Q: What is the target, and where does the binder sit on it?

A: It is a fibronectin type-III domain of human Tie-1, a receptor tyrosine kinase. The site is a patch of beta strands and their adjoining loops. Every structure and outcome here is computed rather than measured, so real binding may differ.

Q: Here is the target sequence: PPVPLAAPRLLTKQSRQLVVSPLVSFSGDGPISTVRLHYRPQDSTMDWSTIVVDPSENVTLMNLRPKTGYSVRVQLSRPGEGGEGAWGPPTLMTTDCPEP

And here is the starting design, a 70-residue minibinder: DDDFDFVVFFYFRDDGRSFAYYYVRNNGDEGEDYTVELTRAERRALRRAIRRGDARRALRLLRRARRRSS

The two are predicted to dock like this:
């Protein structure tokens, strides 16, 4: 199964919003059939929010808490049985302070 | 003010029709996801709301488009 070699990249940030690229390099053969994104506030007791994303499109996380770090990671899958890979490394993405 | 999680991305099909995928989770719920086709006007309004960071307006626009197409 594919193994992500990097965490997702932060493209832009605002006080309550992050734009994230879920596209990452990976080891193993493609094609990649499914990309999943995990996120949650750092130090949260909540379960991860998990969504299926299109790796060719940037993803906007809306309505976030200001001045808050979010842990974000991706998982890749190939088609077929046994194609689901392990979660890649997480990264911390921090929203800006409240808008002046 | 922080009573829901909300994620959105856009894509379009080879025929040029515009779509948005969105995910929303209210406090304590598992969350729901939807795909909705957008008219050109809806896409423009939604992009503006997202650019401004106006999450409540963006969600209202998406829900309205979903109801229109259902």
């Amino acid at each position: 199964p594919p193994v992500p070699l990097a965490a997702p990249r932060l493209l832009t940030k605002q006080s309550r919003q992050l734009v994230v690229s879920p596209l990452v390099s990976f080891s193993g053969d493609g094609p990649i059939s499914t990309v999943r994104l995990h996120y949650r506030p750092q130090d949260s007791t909540m379960d991860w929010s998990t969504i299926v994303v299109d790796p060719s499109e940037n993803v906007t996380l809306m309505n976030l808490r200001p001045k808050t770090g979010y842990s974000v990671r991706v998982q890749l899958s190939r088609p077929g049985e046994g194609g689901e890979g392990a979660w890649g490394p997480p990264t911390l993405m921090t929203t800006d302070c409240p808008e002046p | 003010d922080d009573d829901f999680d909300f994620v959105v991305f856009f894509y379009f099909r080879d025929d040029g029709r515009s779509f948005a995928y969105y995910y929303v989770r209210n406090n304590g719920d598992e969350g729901e996801d939807y795909t909705v086709e957008l008219t050109r006007a809806e896409r423009r309004a939604l992009r503006r709301a997202i650019r401004r960071g106006d999450a409540r307006r963006a969600l209202r626009l998406l829900r309205r488009a979903r109801r229109r197409s259902s």

How do they meet?

A: The binder's first strand forms backbone hydrogen bonds with target Thr60 and Met62. Its second strand reaches target Ser49 and Ile51, and its helices meet target Gln14, Gln17, Met62 and Asn63. Each mutant is built on and compared with the baseline, the best design so far.

Q: Binder Phe4 contacts target Asn63, and binder Ile50 contacts target Gln17 and Met62. With F4D+I50Y, is predicted binding tightened or loosened?

A: Loosened, by the look of the prediction. The mutant cannot be placed reliably, so its contacts are unknown. Replacing a ring with a short acid may cost packing, but either mutation could be responsible.

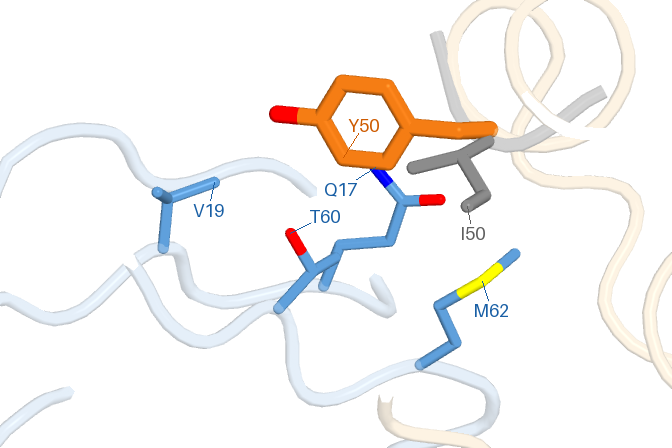
I50Y beside target Gln17, Val19, Thr60 and Met62, with the old side chain gray, the new one orange and target residues blue. These views use one predicted model apiece and draw its polar contacts as dashes; some don't hold up in repeat predictions, and the text doesn't count them.

Q: Binder Val7 rests against target Tyr39, Ile51 and Leu61, while binder Phe10 grazes target Glu57. Should V7L+F10Y be considered a downgrade?

A: Yes, a predicted downgrade, with no dependable binding position. The longer leucine may fit that hydrophobic patch poorly, though the tyrosine could also contribute.

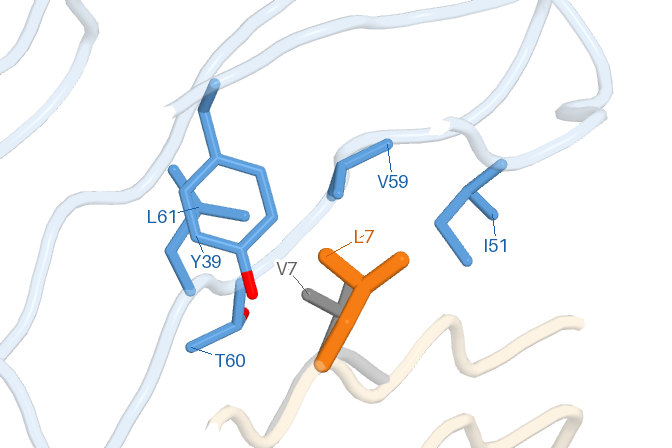
V7L among target Tyr39, Ile51, Val59, Thr60 and Leu61.

Q: Binder Phe12 and Asp33 have no consistent target contact. Suppose F12K+D33Q were present. Would this be a poorer binder?

A: Yes, a poorer one is expected, and its placement is uncertain. The old contacts do not explain why.

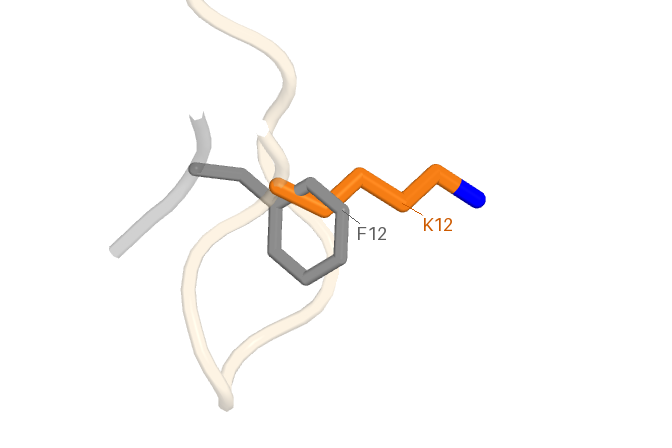
F12K, with no target residue close enough to be drawn.

Q: In a binder loop, Gly53 brushes target Gln14, Gln17 and Met62, and binder Asp54 brushes that same methionine. Does binding rise after G53S+D54S?

A: No, it is predicted to fall, and no clear arrangement emerges. Perhaps the loop needs a backbone shape that glycine adopts more easily.

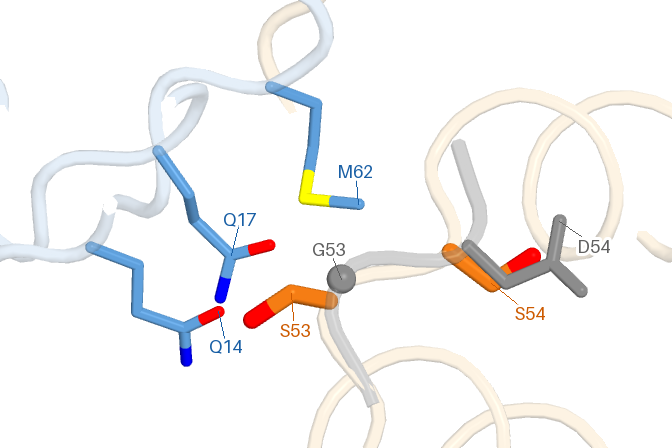
G53S+D54S laid onto the earlier design's pose, near target Gln14, Gln17 and Met62.

Q: Binder Ile50 lies against target Met62, with a backbone hydrogen bond to target Gln17, while binder Asp33 has no regular partner. What is the expected effect of D33Q+I50T?

A: It is expected to enhance binding greatly, and this mutant becomes the baseline. Binder Thr50 keeps the backbone bond but leaves target Met62, which binder Ala58 now meets. Binder Gln33 makes no lasting contact, and binder Asp5 loses its hydrogen bond to target Ser49. The smaller threonine may let the helices settle differently, but neither mutation can take sole credit.

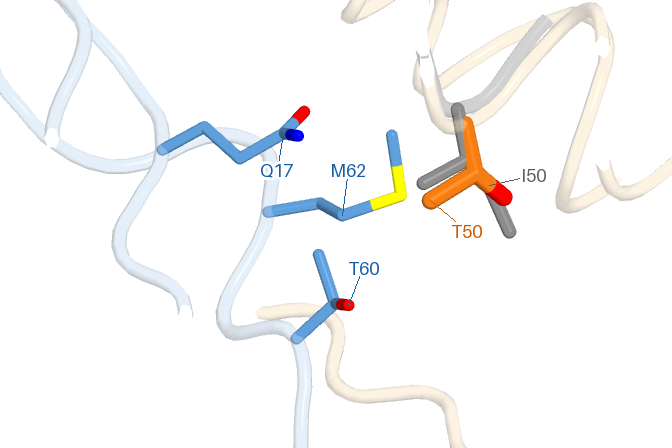
I50T with target Gln17, Thr60 and Met62.

Q: Binder Arg25 hydrogen-bonds to target Ser49, and binder Ala58 sits on target Met62. Does R25N+A58L tighten or loosen binding?

A: It loosens it sharply in the prediction, leaving no trustworthy pose. Asparagine may be too short to reach the serine, and leucine may crowd the methionine.

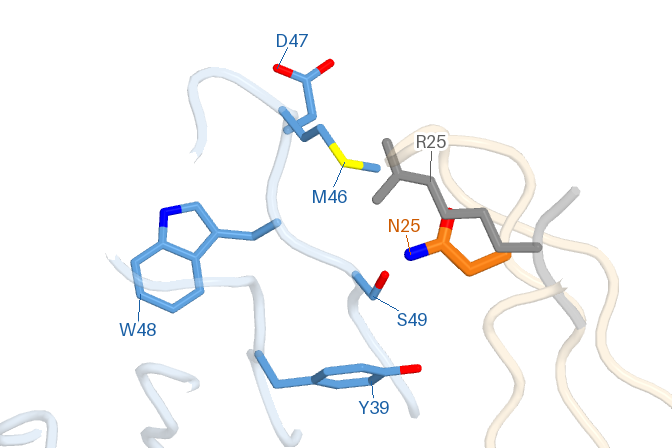
R25N laid onto the earlier design's pose, near target Tyr39, Met46, Asp47, Trp48 and Ser49.

Q: Binder Phe4, in a loop, packs against target Asn63 and makes a backbone hydrogen bond to it. Binder Arg51, in the first helix, only skims target Gln14. Is F4L+R51Y a step down?

A: Yes, a large predicted step down. Binder Leu4 keeps the packing but loses the bond, while binder Tyr51 gains a backbone hydrogen bond to target Gln14. That gain may not make up for a disturbed loop.

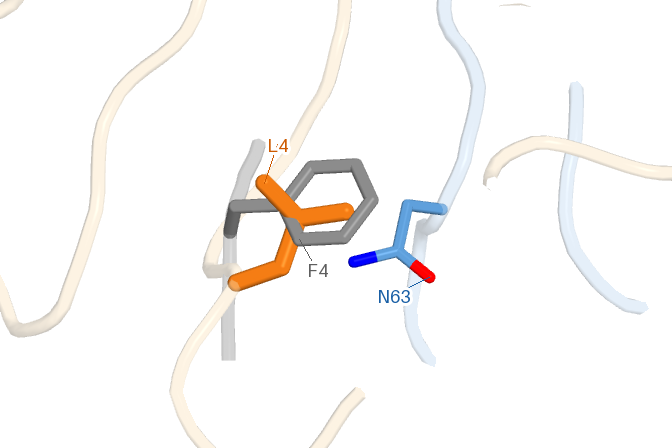
F4L next to target Asn63.

Q: In the baseline's first strand, Phe6 only brushes target Tyr39, Met62 and Asn63, and binder Val8 brushes target Val59 and Thr60. Would F6N+V8A make a poorer binder?

A: No, a better one is predicted, and both mutations are carried forward. Binder Asn6 packs against target Tyr39 and hydrogen-bonds to it. Binder Ala8 nestles against target Tyr39 and Leu61, and binder Tyr21 gains contact with target Val52. Smaller side chains plausibly let the strand sit closer, with the amide suiting the tyrosine's hydroxyl.

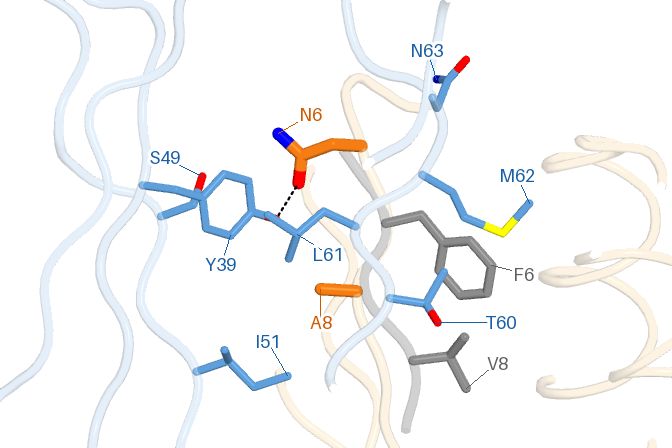
F6N+V8A with target residues including Tyr39, Ser49, Thr60 and Leu61.

Q: Binder Phe4 still holds target Asn63. Binder Arg25 now hydrogen-bonds to target Ser49 and the backbone of target Asp47 and Trp48. Does binding rise after F4Q+R25H?

A: No, computed binding falls steeply, and the binder's position is unresolved. Histidine lacks arginine's reach and glutamine lacks the ring, so either loss could matter.

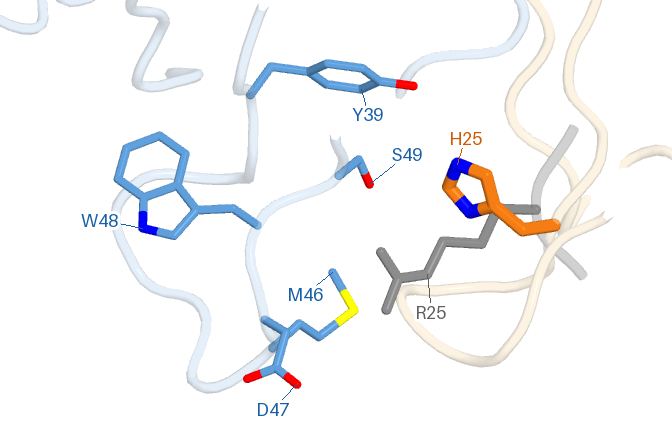
R25H near target Tyr39, Met46, Asp47, Trp48 and Ser49.

Q: With binder Phe4 on target Asn63 and binder Tyr11 just reaching target Glu57, what effect is expected from F4L+Y11F?

A: It is expected to diminish binding greatly. Binder Leu4 keeps the backbone bond but loses its packing, while binder Phe11 still grazes the glutamate. Binder Asp5 also loses a backbone bond to target Asn63, and binder Val7 stops packing against target Met62. This suggests a disturbance spreading along the strand.

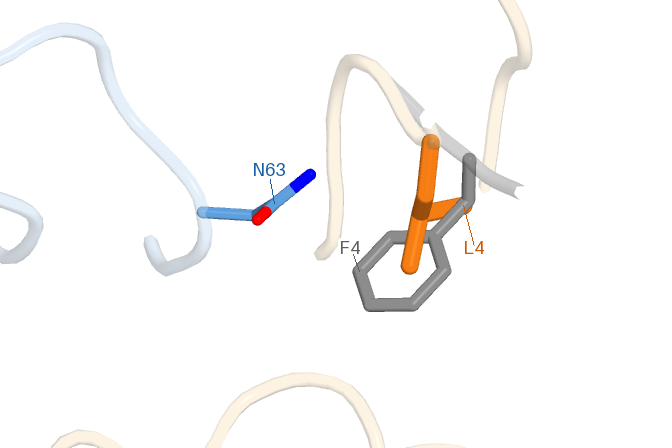
F4L beside target Asn63.

Q: Binder Val7 now pairs backbones with target Met62 and packs against it, near binder Phe4 on target Asn63. With F4L+V7L, is binding tightened or loosened?

A: Much loosened, going by the prediction. Both leucines keep the old contacts, so those do not explain the drop. F4L recurring in poor mutants casts suspicion on it, without isolating it.

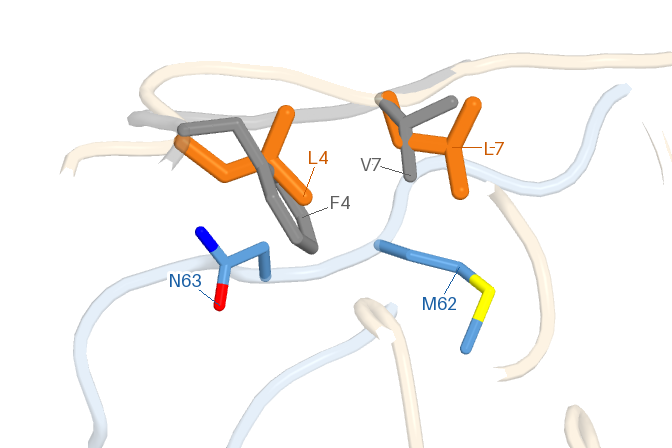
F4L+V7L with target Met62 and Asn63.

Q: Binder Asn6 hydrogen-bonds to target Tyr39, and binder Ala58 touches target Met62. Should N6S+A58G count as a downgrade?

A: Yes, a severe predicted downgrade, with no reliable placement. Serine may fall short of the tyrosine, while glycine removes a packing methyl group and may destabilize the second helix.

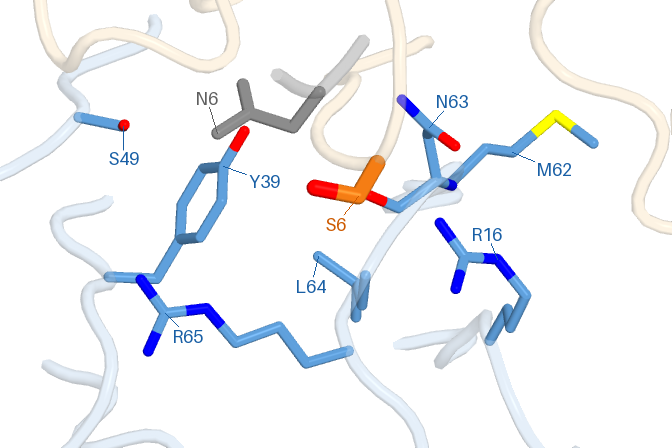
N6S laid onto the earlier design's pose, with target residues including Tyr39, Ser49, Met62 and Asn63.

Q: Binder Phe10 now covers target Val53, Asp54, Glu57 and Val59, and binder Arg25 bonds to target Asp47, Trp48 and Ser49. Suppose F10A+R25A were present. Would the binder be poorer?

A: Yes, far poorer in the prediction, which settles on no clear complex. Alanine can replace neither broad packing nor side-chain hydrogen bonds, so both mutations may contribute.

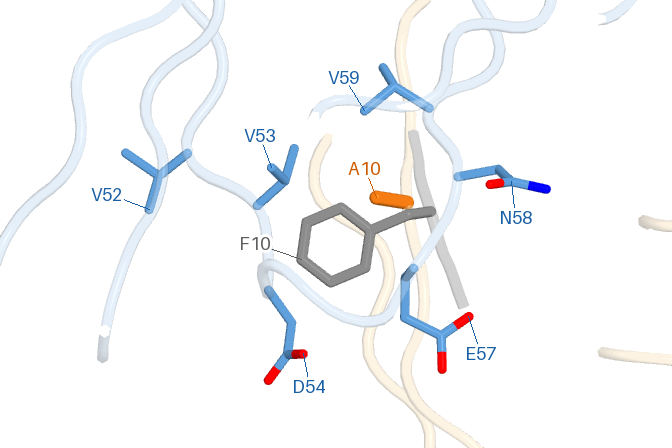
F10A facing target Val52, Val53, Asp54, Glu57, Asn58 and Val59.

Q: Binder Gln33, on the third strand, now hydrogen-bonds to the backbone of the target's Thr50. Binder Gly53 lightly touches target Gln14, Gln17 and Met62. Does binding rise with Q33I+G53H?

A: No, it is predicted to fall a long way, and the new contacts are uncertain. Isoleucine's side chain cannot make that bond, and histidine may strain or crowd the loop.

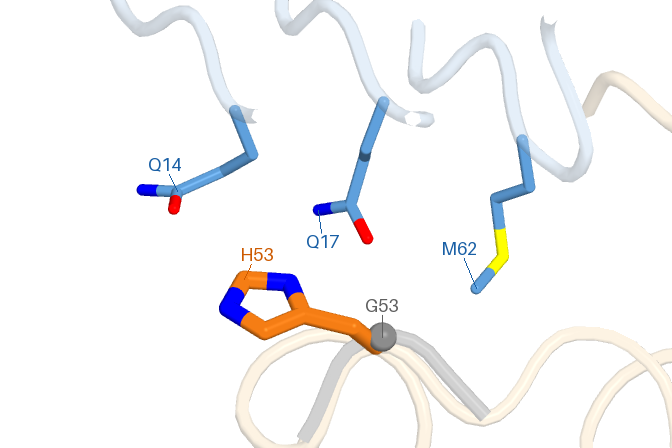
G53H near target Gln14, Gln17 and Met62.

Q: Binder Arg25 and Gln33 both bond to the target's backbone, the former at Asp47 and Trp48, the latter at Thr50. What should I expect from R25N+Q33E?

A: Greatly diminished binding is expected, with no convincing pose. Backbone carbonyls need hydrogen-bond donors, which may be the trouble: asparagine is a shorter donor, and charged glutamate is not one at all.

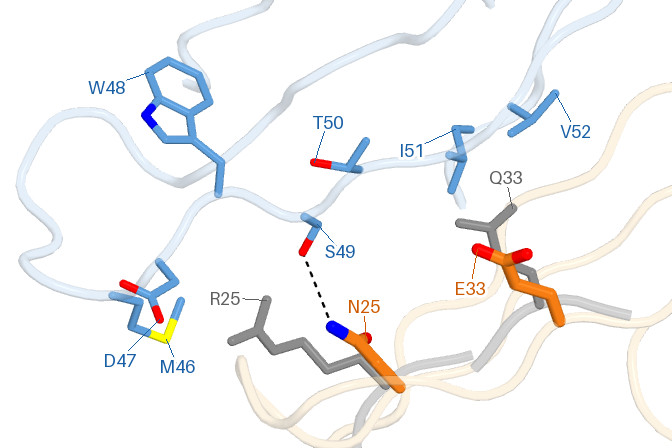
R25N+Q33E along the target stretch from Met46 to Val52.

Q: Binder Phe12 now skims the target's Asp54 and Glu57, and the binder's own Asp54 skims target Met62. Does F12G+D54M tighten or loosen binding?

A: It loosens modelled binding considerably, and the binder has no definite position. Such faint contacts explain little, although glycine may weaken the first strand.

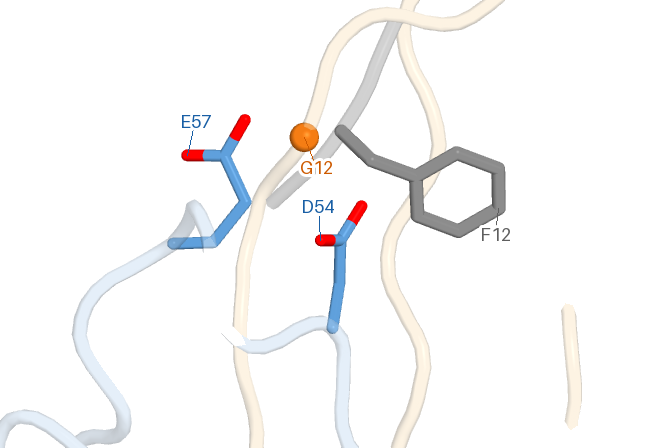
F12G laid onto the earlier design's pose, beside target Asp54 and Glu57.

Q: Binder Thr50 makes a backbone bond to target Gln17, and binder Ala55 fits against target Met62 and Asn63. Is T50S+A55N a downgrade?

A: Yes, a large one by prediction, with no secure placement. Asparagine may be too bulky or polar for alanine's spot, though the serine's share is unknown.

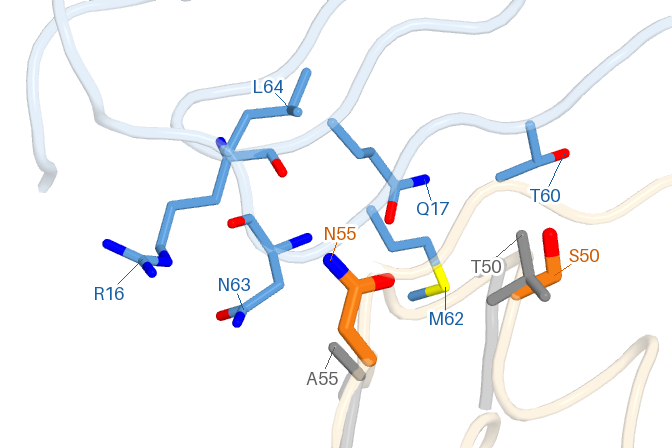
T50S+A55N laid onto the earlier design's pose, with target residues including Gln17, Met62 and Asn63.

Q: Binder Tyr11 grazes target Glu57, and binder Phe12 grazes target Asp54 and Glu57. Would Y11L+F12K give a poorer binder?

A: No, a far better one is predicted, and it becomes the baseline. Binder Lys12 packs against target Asp54 and forms a salt bridge with it, while binder Leu11 still only grazes the glutamate. Binder Gln33 gains packing against target Ile51 and Val52, and binder Tyr21 leaves that valine. A positive charge plausibly suits this acidic loop, though the leucine may help too. F12K fares worse alongside D33Q in the starting design, perhaps because position 12 is out of reach of the target there.

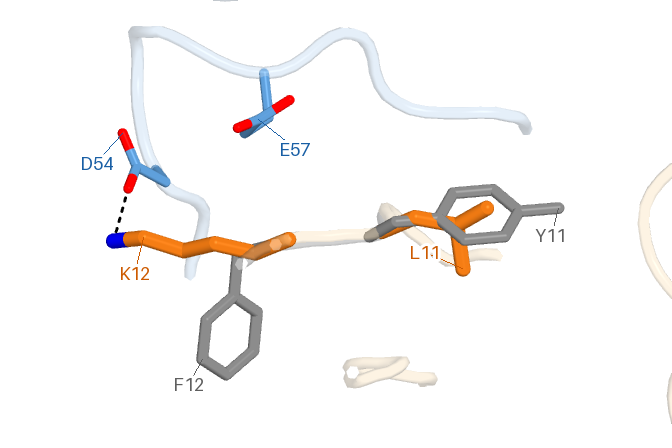
Y11L+F12K beside target Asp54 and Glu57.

Q: Binder Ala8 lies against target Tyr39 and Leu61, and binder Arg25 engages target Asp47, Trp48 and Ser49. Does binding rise after A8T+R25N?

A: No, predicted binding falls, so the baseline stands. Binder Thr8 keeps alanine's contacts, adding packing against target Ile51 and a hydrogen bond to target Tyr39. Binder Asn25, however, has no lasting hold on the target. Losing arginine's network probably outweighs the added contacts.

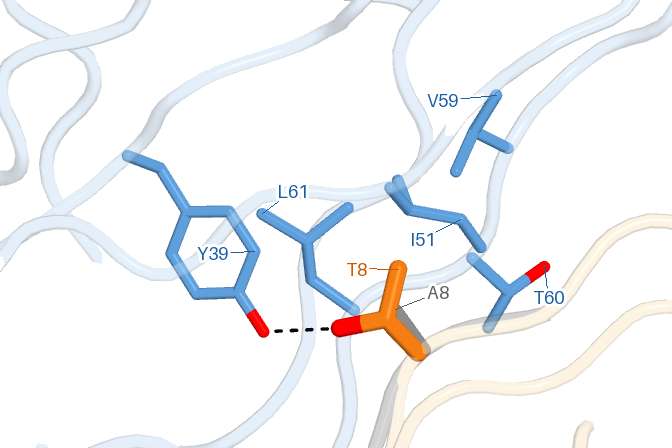
A8T among target Tyr39, Ile51, Val59, Thr60 and Leu61.

Q: Which design is best overall?

A: The one carrying F6N+V8A+Y11L+F12K+D33Q+I50T. It is predicted to bind far better than the start, with a confidently modelled interface. Its sequence is: DDDFDNVAFFLKRDDGRSFAYYYVRNNGDEGEQYTVELTRAERRALRRATRRGDARRALRLLRRARRRSS

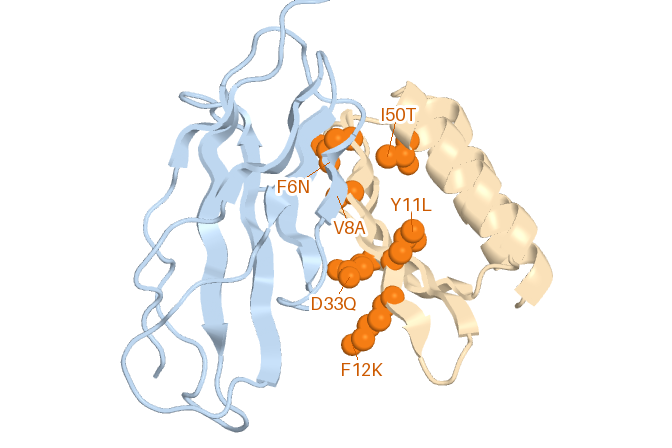
The whole final complex, with the target pale blue, the binder pale orange and side chains that differ from the start as orange spheres.

Q: What does this target want from a binder?

A: The predictions favor a strand paired with the target's backbone, binder Val7 with target Met62 and binder Phe9 with target Thr60, shifted by one residue from the starting pairing. Along it they favor an amide at binder position 6 for target Tyr39 and Ser49, a small side chain at 8 for target Tyr39 and Leu61, an aromatic ring at 10 over target Val53 and Val59, and a positive charge at 12 once it can reach target Asp54.

On neighboring strands they favor long hydrogen-bond donors, with binder Tyr23, Arg25 and Gln33 covering the target from Asp47 to Val52. Binder Phe4 supplies a ring for target Asn63, binder Ala55 and Ala58 fit compactly against target Met62, and binder Thr50 keeps a backbone bond to target Gln17.

They disfavor replacing binder Phe4 or Gly53, shortening binder Arg25, removing the donor at binder Gln33, and enlarging those helix alanines. Because the mutations come in pairs, each preference at a single position remains an inference.